Biochemist: The target is a mycothiol-dependent maleylpyruvate isomerase metal-binding domain-containing protein from Planctomycetota, or possibly one domain of it.

Target sequence: MNVRDALLQRFNERVMRMRAALDRFDDPAAERERVGPKWNVRDLVGHFVFWDTEAAERMPEIAGGRKPPDYDFDRVNDEVFRKYRRMSYVMLVPQLRAAEEKLAAAIRAVPAELLIDSPVRTWVDEAAIEHYDRHWPGLKAAVDRLPAS

The starting design, a 63-residue minibinder: MSYILLFQTKADVARIKKLYKEVTGEEVSDEGVYFAKKELMEIFDALGIDFWEAVDRIELEDE

Predicted structure:
């Protein structure tokens, strides 16, 4: 298995883990259950809609040698939170599915040799792997608070 | 060289630095946080402890 296929497998595992968790929620539950001090489950979905899309769009630029944007993550996250908080969970989940597919396609489009000790490799590691792991404990805790099915 | 720290808030950076000191006894600058994070992730994986759960439990002065 080449490095790109291995990365895609690791990303797909995180996508499937998140999908299984999100399938446990309807609109009322996603608005009620928190994943952290500020965000509920719906807010987390909006957060991933934005960042998966952004990560996918920057991927070919970074693969081509452009430096990643110098984000203020606290400021951008707050702006994203304010924007997406006004949208329903039911409307956001399909957008997340589309963003996940876009990111997978962006990774697939990178030649595998460019994914060895490179800026685009770090971009994939951070955006598609680490970012999902970062938010998993809060989402898992929210799932664990739901009634047993 | 691909050692950029992405997708981490200032609070996450501060917690990672504090966690690194608690685990290793070593201070780390902002420039070293990426590698400190990777080292801690390996340590916590070997211990069967979720790294981000450990980070979330770190208390900051202004938290």
């Amino acid at each position: 298995m080449n490095v790109r296929d291995a990365l895609l497998q690791r990303f797909n595992e995180r996508v499937m883990r998140m999908r299984a968790a999100l399938d446990r929620f309807d609109d009322p539950a996603a608005e009620r259950e928190r994943v952290g001090p500020k965000w509920n489950v719906r807010d987390l979905v909006g957060h991933f809609v934005f960042w998966d899309t952004e990560a996918a769009e920057r991927m070919p630029e970074i693969a081509g040698g452009r430096k990643p944007p110098d984000y203020d993550f606290d400021r951008v996250n707050d702006e994203v939170f304010r924007k997406y908080r006004r949208m329903s969970y039911v409307m956001l989940v399909p957008q997340l599915r589309a963003a996940e597919e876009k990111l997978a396609a962006a990774i697939r489009a990178v030649p595998a040799e460019l994914l060895i000790d490179s800026p685009v490799r770090t971009w994939v590691d951070e955006a598609a792997i680490e970012h999902y792991d970062r938010h998993w404990p809060g989402l898992k805790a929210a799932v664990d608070r739901l009634p047993a099915s | 060289m691909s050692y950029i720290l992405l997708f981490q808030t200032k609070a996450d950076v501060a917690r990672i630095k504090k966690l690194y000191k608690e685990v290793t006894g070593e201070e780390v600058s902002d420039e070293g946080v990426y590698f400190a994070k990777k080292e801690l992730m390996e340590i916590f994986d070997a211990l069967g402890i979720d790294f981000w759960e450990a980070v979330d439990r770190i208390e900051l002065e202004d938290e």

How does it sit?

Structural biologist: The structures are predictions, and every effect on binding comes from a calculation on the interface rather than an experiment. The binder's L6 and F7, in a loop, lie against the target's F73, W123 and E126, with F7 also reaching W51 and A127. Binder helix 1 meets the target's D74 and R134, helix 2 faces E126 and E130, and helix 3 lies along D133, R134 and P137.

Biochemist: What does D12P do to the binder?

Structural biologist: D12, in helix 1, rests against the target's R134 and forms a salt bridge with it. With proline, the model finds binding less likely and cannot place the binder with confidence. Proline removes both the charge and a backbone hydrogen-bond donor, so a lost bridge or a disturbed helix could be responsible.

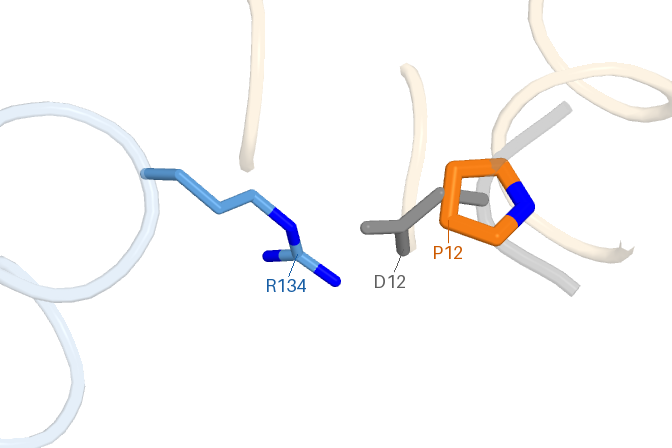
D12P beside the target's R134, with the old side chain gray, the new one orange and target residues blue. In every panel, a dashed line is a polar contact in that particular model; a bond that most other predictions lack is treated as absent in the text.

Biochemist: And I4K/K10R/M41R?

Structural biologist: The loop residue I4 has no stable contact, K10 in helix 1 makes a backbone hydrogen bond to the target's D74, and M41 in helix 2 leans on E130. This design is more likely to bind, by the model, and becomes the incumbent, the best so far.

K4 forms a salt bridge with D70, R10 adds bridges to D72 and D74, and R41 pairs with E130 and D133. Matching these acidic patches probably outweighs R41's nearness to the target's positive R14 and the loss of the binder's K38 bridges to E126 and E130. No single change can be credited from this comparison.

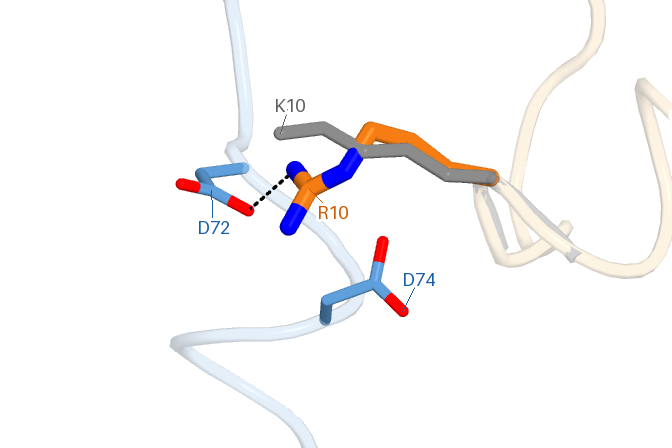
K10R with the target's D72 and D74.

Biochemist: What about Q8M?

Structural biologist: Q8, in the loop, only grazes the target's F73, E126 and R134. Methionine makes binding more likely in the model, so the incumbent now carries it. M8 merely brushes F73, and the binder's K37 loses its contacts with E130, which leaves the gain unexplained.

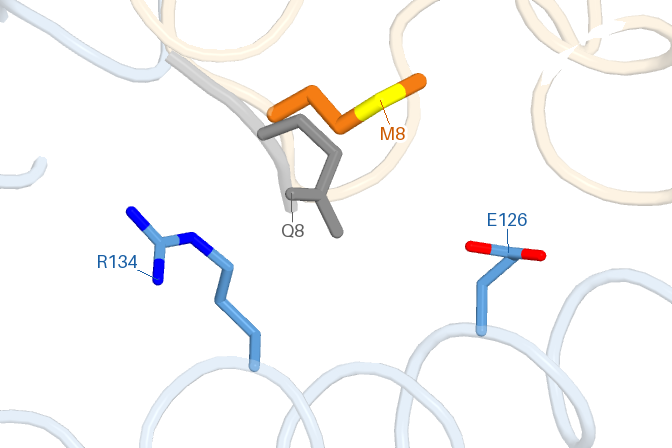
Q8M with the target's E126 and R134.

Biochemist: How does L6V/F7L fare?

Structural biologist: In the incumbent, L6 lies on the target's W123 and E126, while F7 nestles among W51, F73, W123, E126, A127 and H131. The design is far less likely to bind, by the model. V6 makes no lasting contact, and L7 keeps only F73, E126 and A127. The smaller side chains seem to underfill this aromatic site, though their effects cannot be separated.

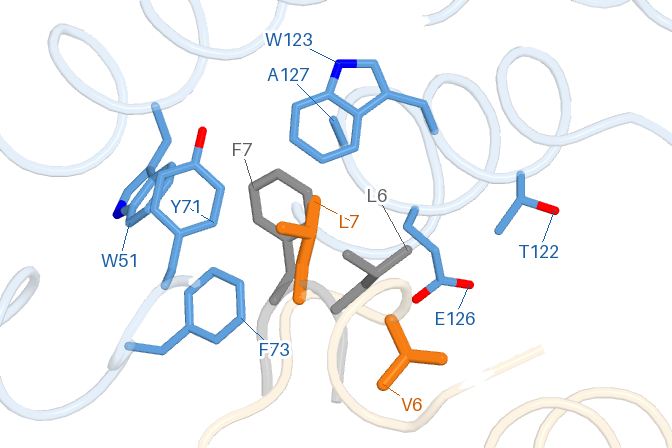
L6V/F7L among the target's W51, Y71, F73, T122, W123, E126 and A127.

Biochemist: Suppose the change is R10Y.

Structural biologist: R10 bridges to the target's D72 and D74, and also meets D74 through packing and a backbone hydrogen bond. The predicted chance of binding stays about the same, so R10 remains. Tyrosine loses both bridges but keeps the other contacts, suggesting that the positive charge here is dispensable.

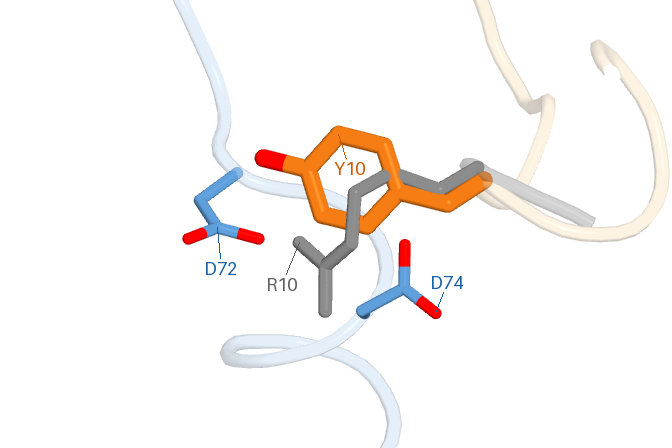
R10Y with the target's D72 and D74.

Biochemist: What happens with F7Y?

Structural biologist: F7 is the ring lodged among the target's W51, F73, W123 and their neighbors. By the model, tyrosine leaves the design much less likely to bind. Y7 keeps most of those contacts but loses W123. Elsewhere, the binder's D12 stops packing against R134, while K37 gains contact with E130. The added hydroxyl may be too bulky or too polar for the site.

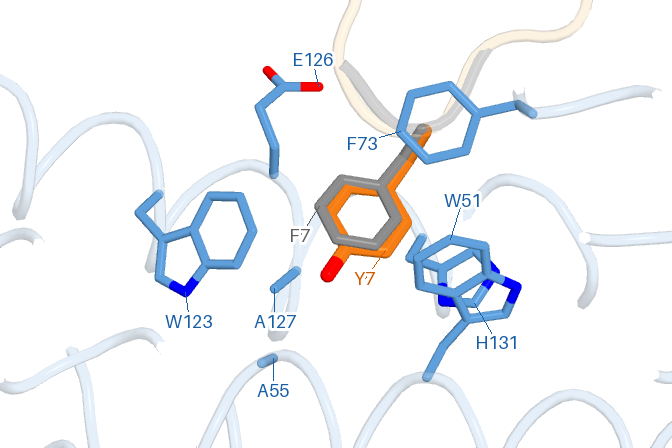
F7Y among the target's W51, A55, F73, W123, E126, A127 and H131.

Biochemist: And L5A/Y34H?

Structural biologist: L5, in the loop, just skims the target's F73, and Y34 in helix 2 rests on T122 and E126. The model rates this design more likely to bind, and it takes over as incumbent. A5 still skims F73, and H34 touches only E126. The binder's K37 gains packing against E130, while D12 loses its packing against R134. Smaller side chains might let the binder settle better, but the contacts offer no clear explanation and neither change is isolated.

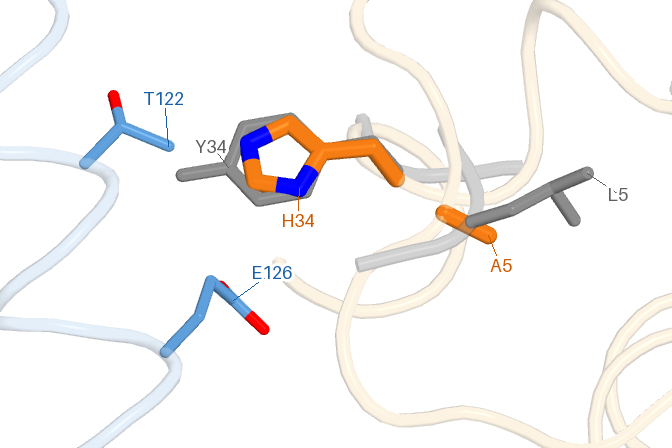
L5A/Y34H with the target's T122 and E126.

Biochemist: What does R57E/E61D do?

Structural biologist: Neither R57 in helix 3 nor E61 in the binder's tail has a steady partner on the target. Binding is about as likely as before, by the model, and the incumbent stays. The replacements find no partners either, which probably explains why even a charge reversal is tolerated.

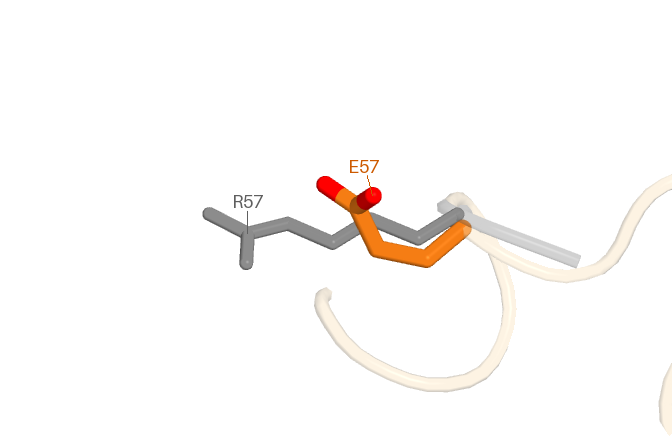
R57E, with no target residue close enough to draw.

Biochemist: How about E63A?

Structural biologist: E63 ends the binder chain and makes no stable contact. The model sees no real difference in the chance of binding, so the change is dropped. A63 is also free of the target, and the lost charge apparently matters little.

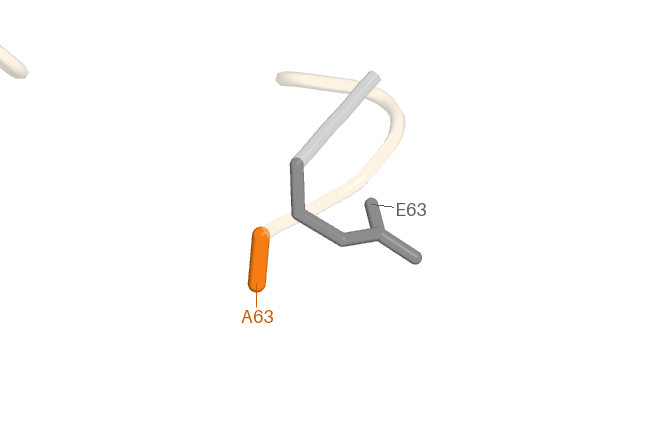
E63A, with no target residue near enough to show.

Biochemist: And combined as R57E/E63A?

Structural biologist: Both original residues lie outside the interface. This design is about as likely to bind as the incumbent, by the model. Neither E57 nor A63 engages the target, consistent with their earlier behavior.

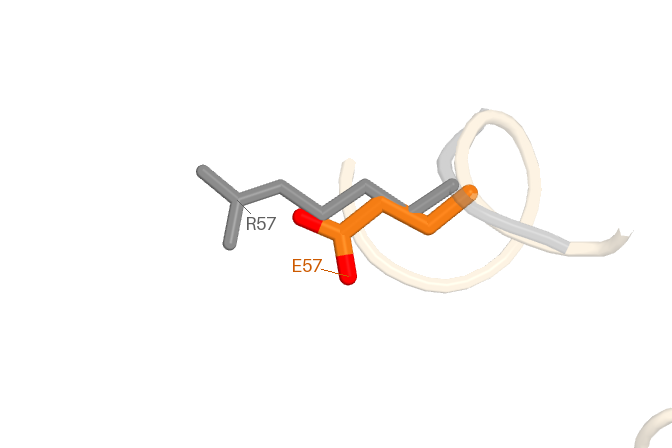
R57E, with no target residue in drawing range.

Biochemist: What comes of R41K?

Structural biologist: R41 forms salt bridges with the target's E130 and D133, close to its R14. Lysine makes the design less likely to bind, by the model. K41 keeps both bridges and packs against E130, but the binder's K37 and W52 lose their contacts with E130, including W52's hydrogen bond. Charge alone seems insufficient; arginine's longer reach and flat, branched tip may suit this cluster better.

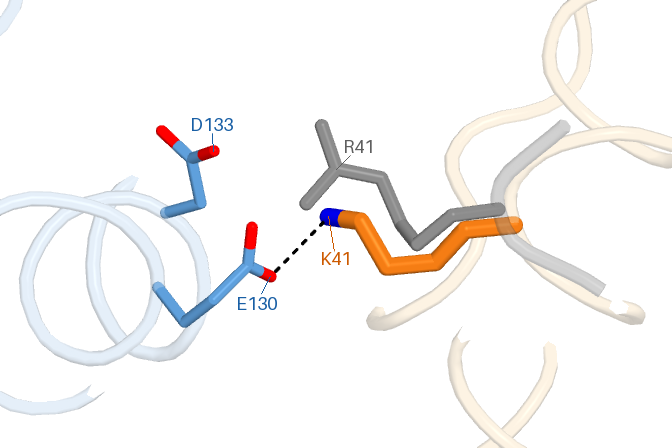
R41K with the target's E130 and D133.

Biochemist: And K4F/E53G?

Structural biologist: K4 lies against the target's D70 and pairs with its charge, while E53 in helix 3 rests on P137. The modelled likelihood of binding falls. F4 finds no steady partner, and G53 hardly reaches P137. Either loss could matter, and glycine may also loosen the helix.

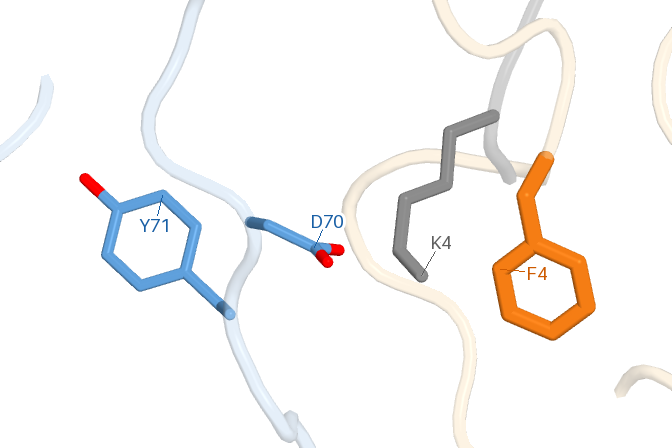
K4F with the target's D70 and Y71.

Biochemist: What about R10K/R41K?

Structural biologist: These arginines bridge to the target's D72 and D74, and to E130 and D133, respectively. With two lysines, the model again makes binding less likely. K10 keeps its packing and backbone hydrogen bond to D74 but loses both bridges. K41 keeps its bridges, and the binder's H34 gains a hydrogen bond to E126. Since R41K alone is unfavorable and position 10 tolerates tyrosine, position 41 is the likelier cause.

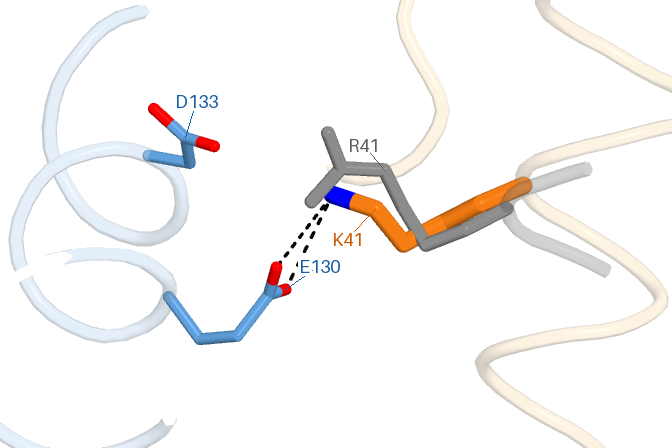
R41K beside the target's E130 and D133.

Biochemist: What does V13I do?

Structural biologist: V13 is in helix 1, with no lasting target contact. The predicted chance of binding is essentially unchanged, and valine stays. I13 makes no contact either, so its extra methyl group seems to add nothing at the interface.

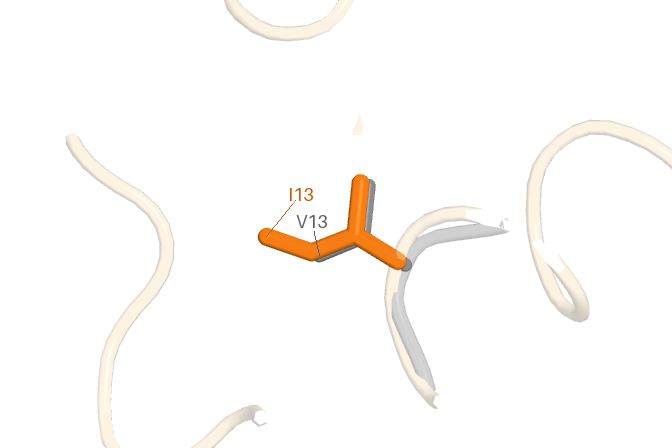
V13I, with no target residue close enough to draw.

Biochemist: And V13I/E61D/E63A?

Structural biologist: None of the three original residues holds on to the target. By the model, the design is roughly as likely to bind as the incumbent. The replacements also stay clear, so combining them seems to create nothing new.

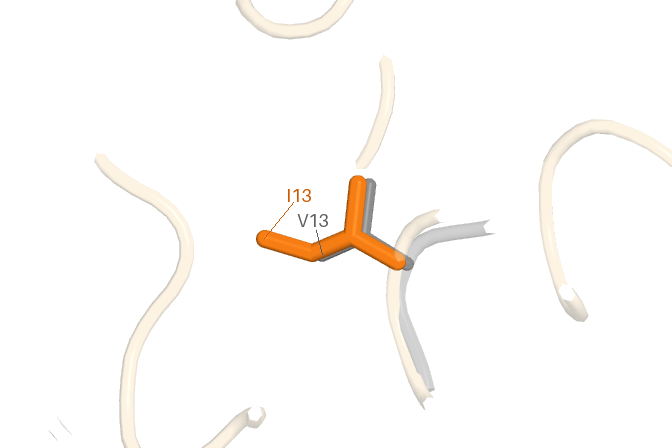
V13I, with no target residue near enough to show.

Biochemist: How does E61D fare alone?

Structural biologist: E61, in the tail, has no regular partner on the target. The modelled prospect of binding holds level. D61 keeps the charge on a shorter side chain, presumably too far from the interface to matter.

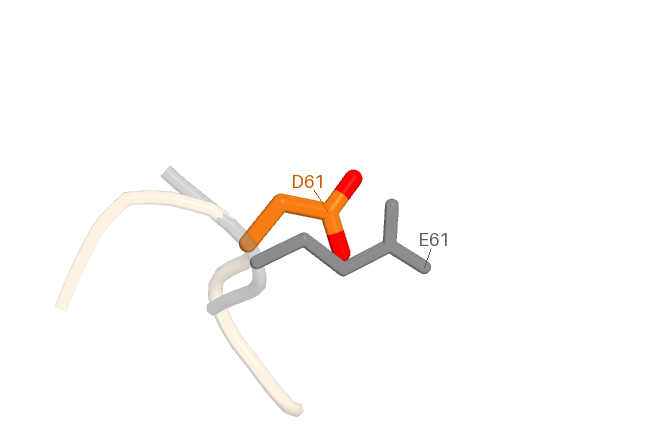
E61D, with no target residue in drawing range.

Biochemist: What about V13I/R57E/E63A?

Structural biologist: V13, R57 and E63 all lack stable target contacts. The model judges binding about equally likely, and the incumbent stands. No replacement gains a contact, which suggests again that these positions are permissive.

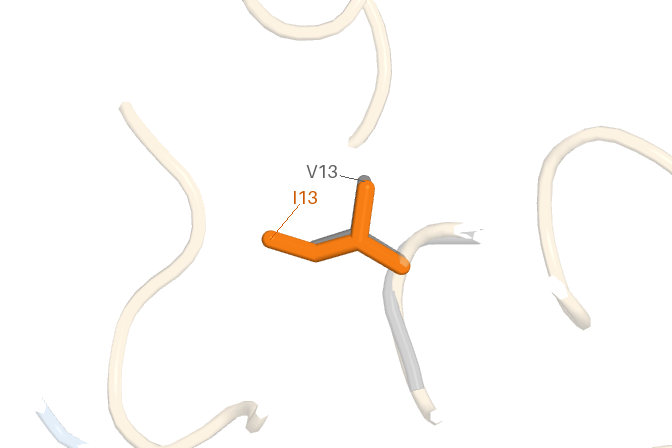
V13I, with no target residue close enough to appear.

Biochemist: And F7Y, now alongside A5 and H34?

Structural biologist: F7 still sits among the target's W51, F73, W123, E126, A127 and H131. This design is far less likely to bind, by the model. Y7 now touches only E126, E130 and H131, while the binder's L6 moves onto W51 and F73. The binder's K37 gains a bridge to E130, but T9 loses D74, and R10 loses its D72 bridge and its backbone hydrogen bond to D74. The loop appears to shift, and both tyrosine designs suggest that the site accommodates the hydroxyl poorly.

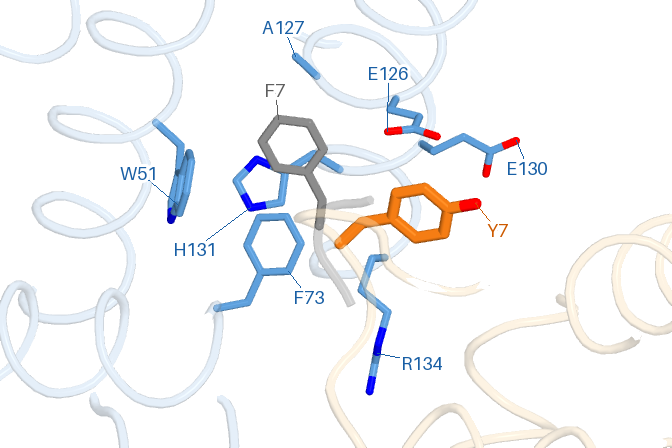
F7Y with the target's W51, F73, E126, A127, E130, H131 and R134.

Biochemist: Which design is best overall?

Structural biologist: The incumbent carrying I4K/L5A/Q8M/K10R/Y34H/M41R. By the model it is far more likely to bind than the starting design, and its interface is predicted with confidence.

Its sequence: MSYKALFMTRADVARIKKLYKEVTGEEVSDEGVHFAKKELREIFDALGIDFWEAVDRIELEDE

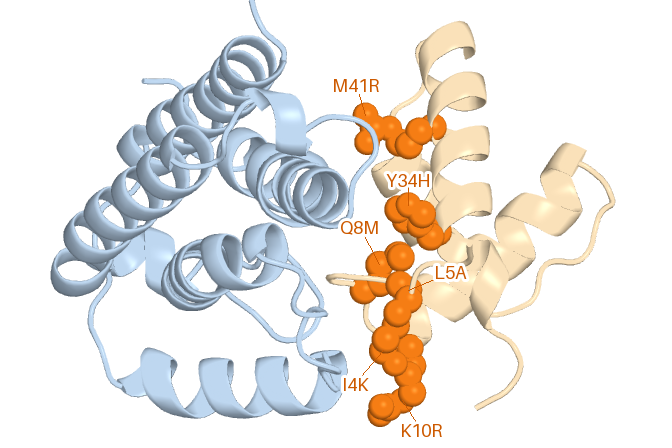
The final complex, with the target pale blue, the binder pale orange and side chains that differ from the start as orange spheres.

Biochemist: So what does this target want from a binder?

Structural biologist: The predictions favor phenylalanine at binder position 7, among the target's W51, F73, W123 and H131, with leucine beside it at 6. They favor arginine at 41, facing E130 and D133, and aspartate at 12, facing R134. The preferred design also sets K4 against D70, K37 against E126, W52 against E130, D133 and R134, E53 against P137 and D56 against R134, though none of these is tested alone. Position 10 meets D74 with either arginine or tyrosine. M8 and the A5/H34 pair are favored for unclear reasons.

The predictions argue against tyrosine at 7, shrinking 6 and 7 together, proline at 12, lysine at 41 and the K4F/E53G pair. The changes tried at 13, 57, 61 and 63, away from the interface, make little predicted difference.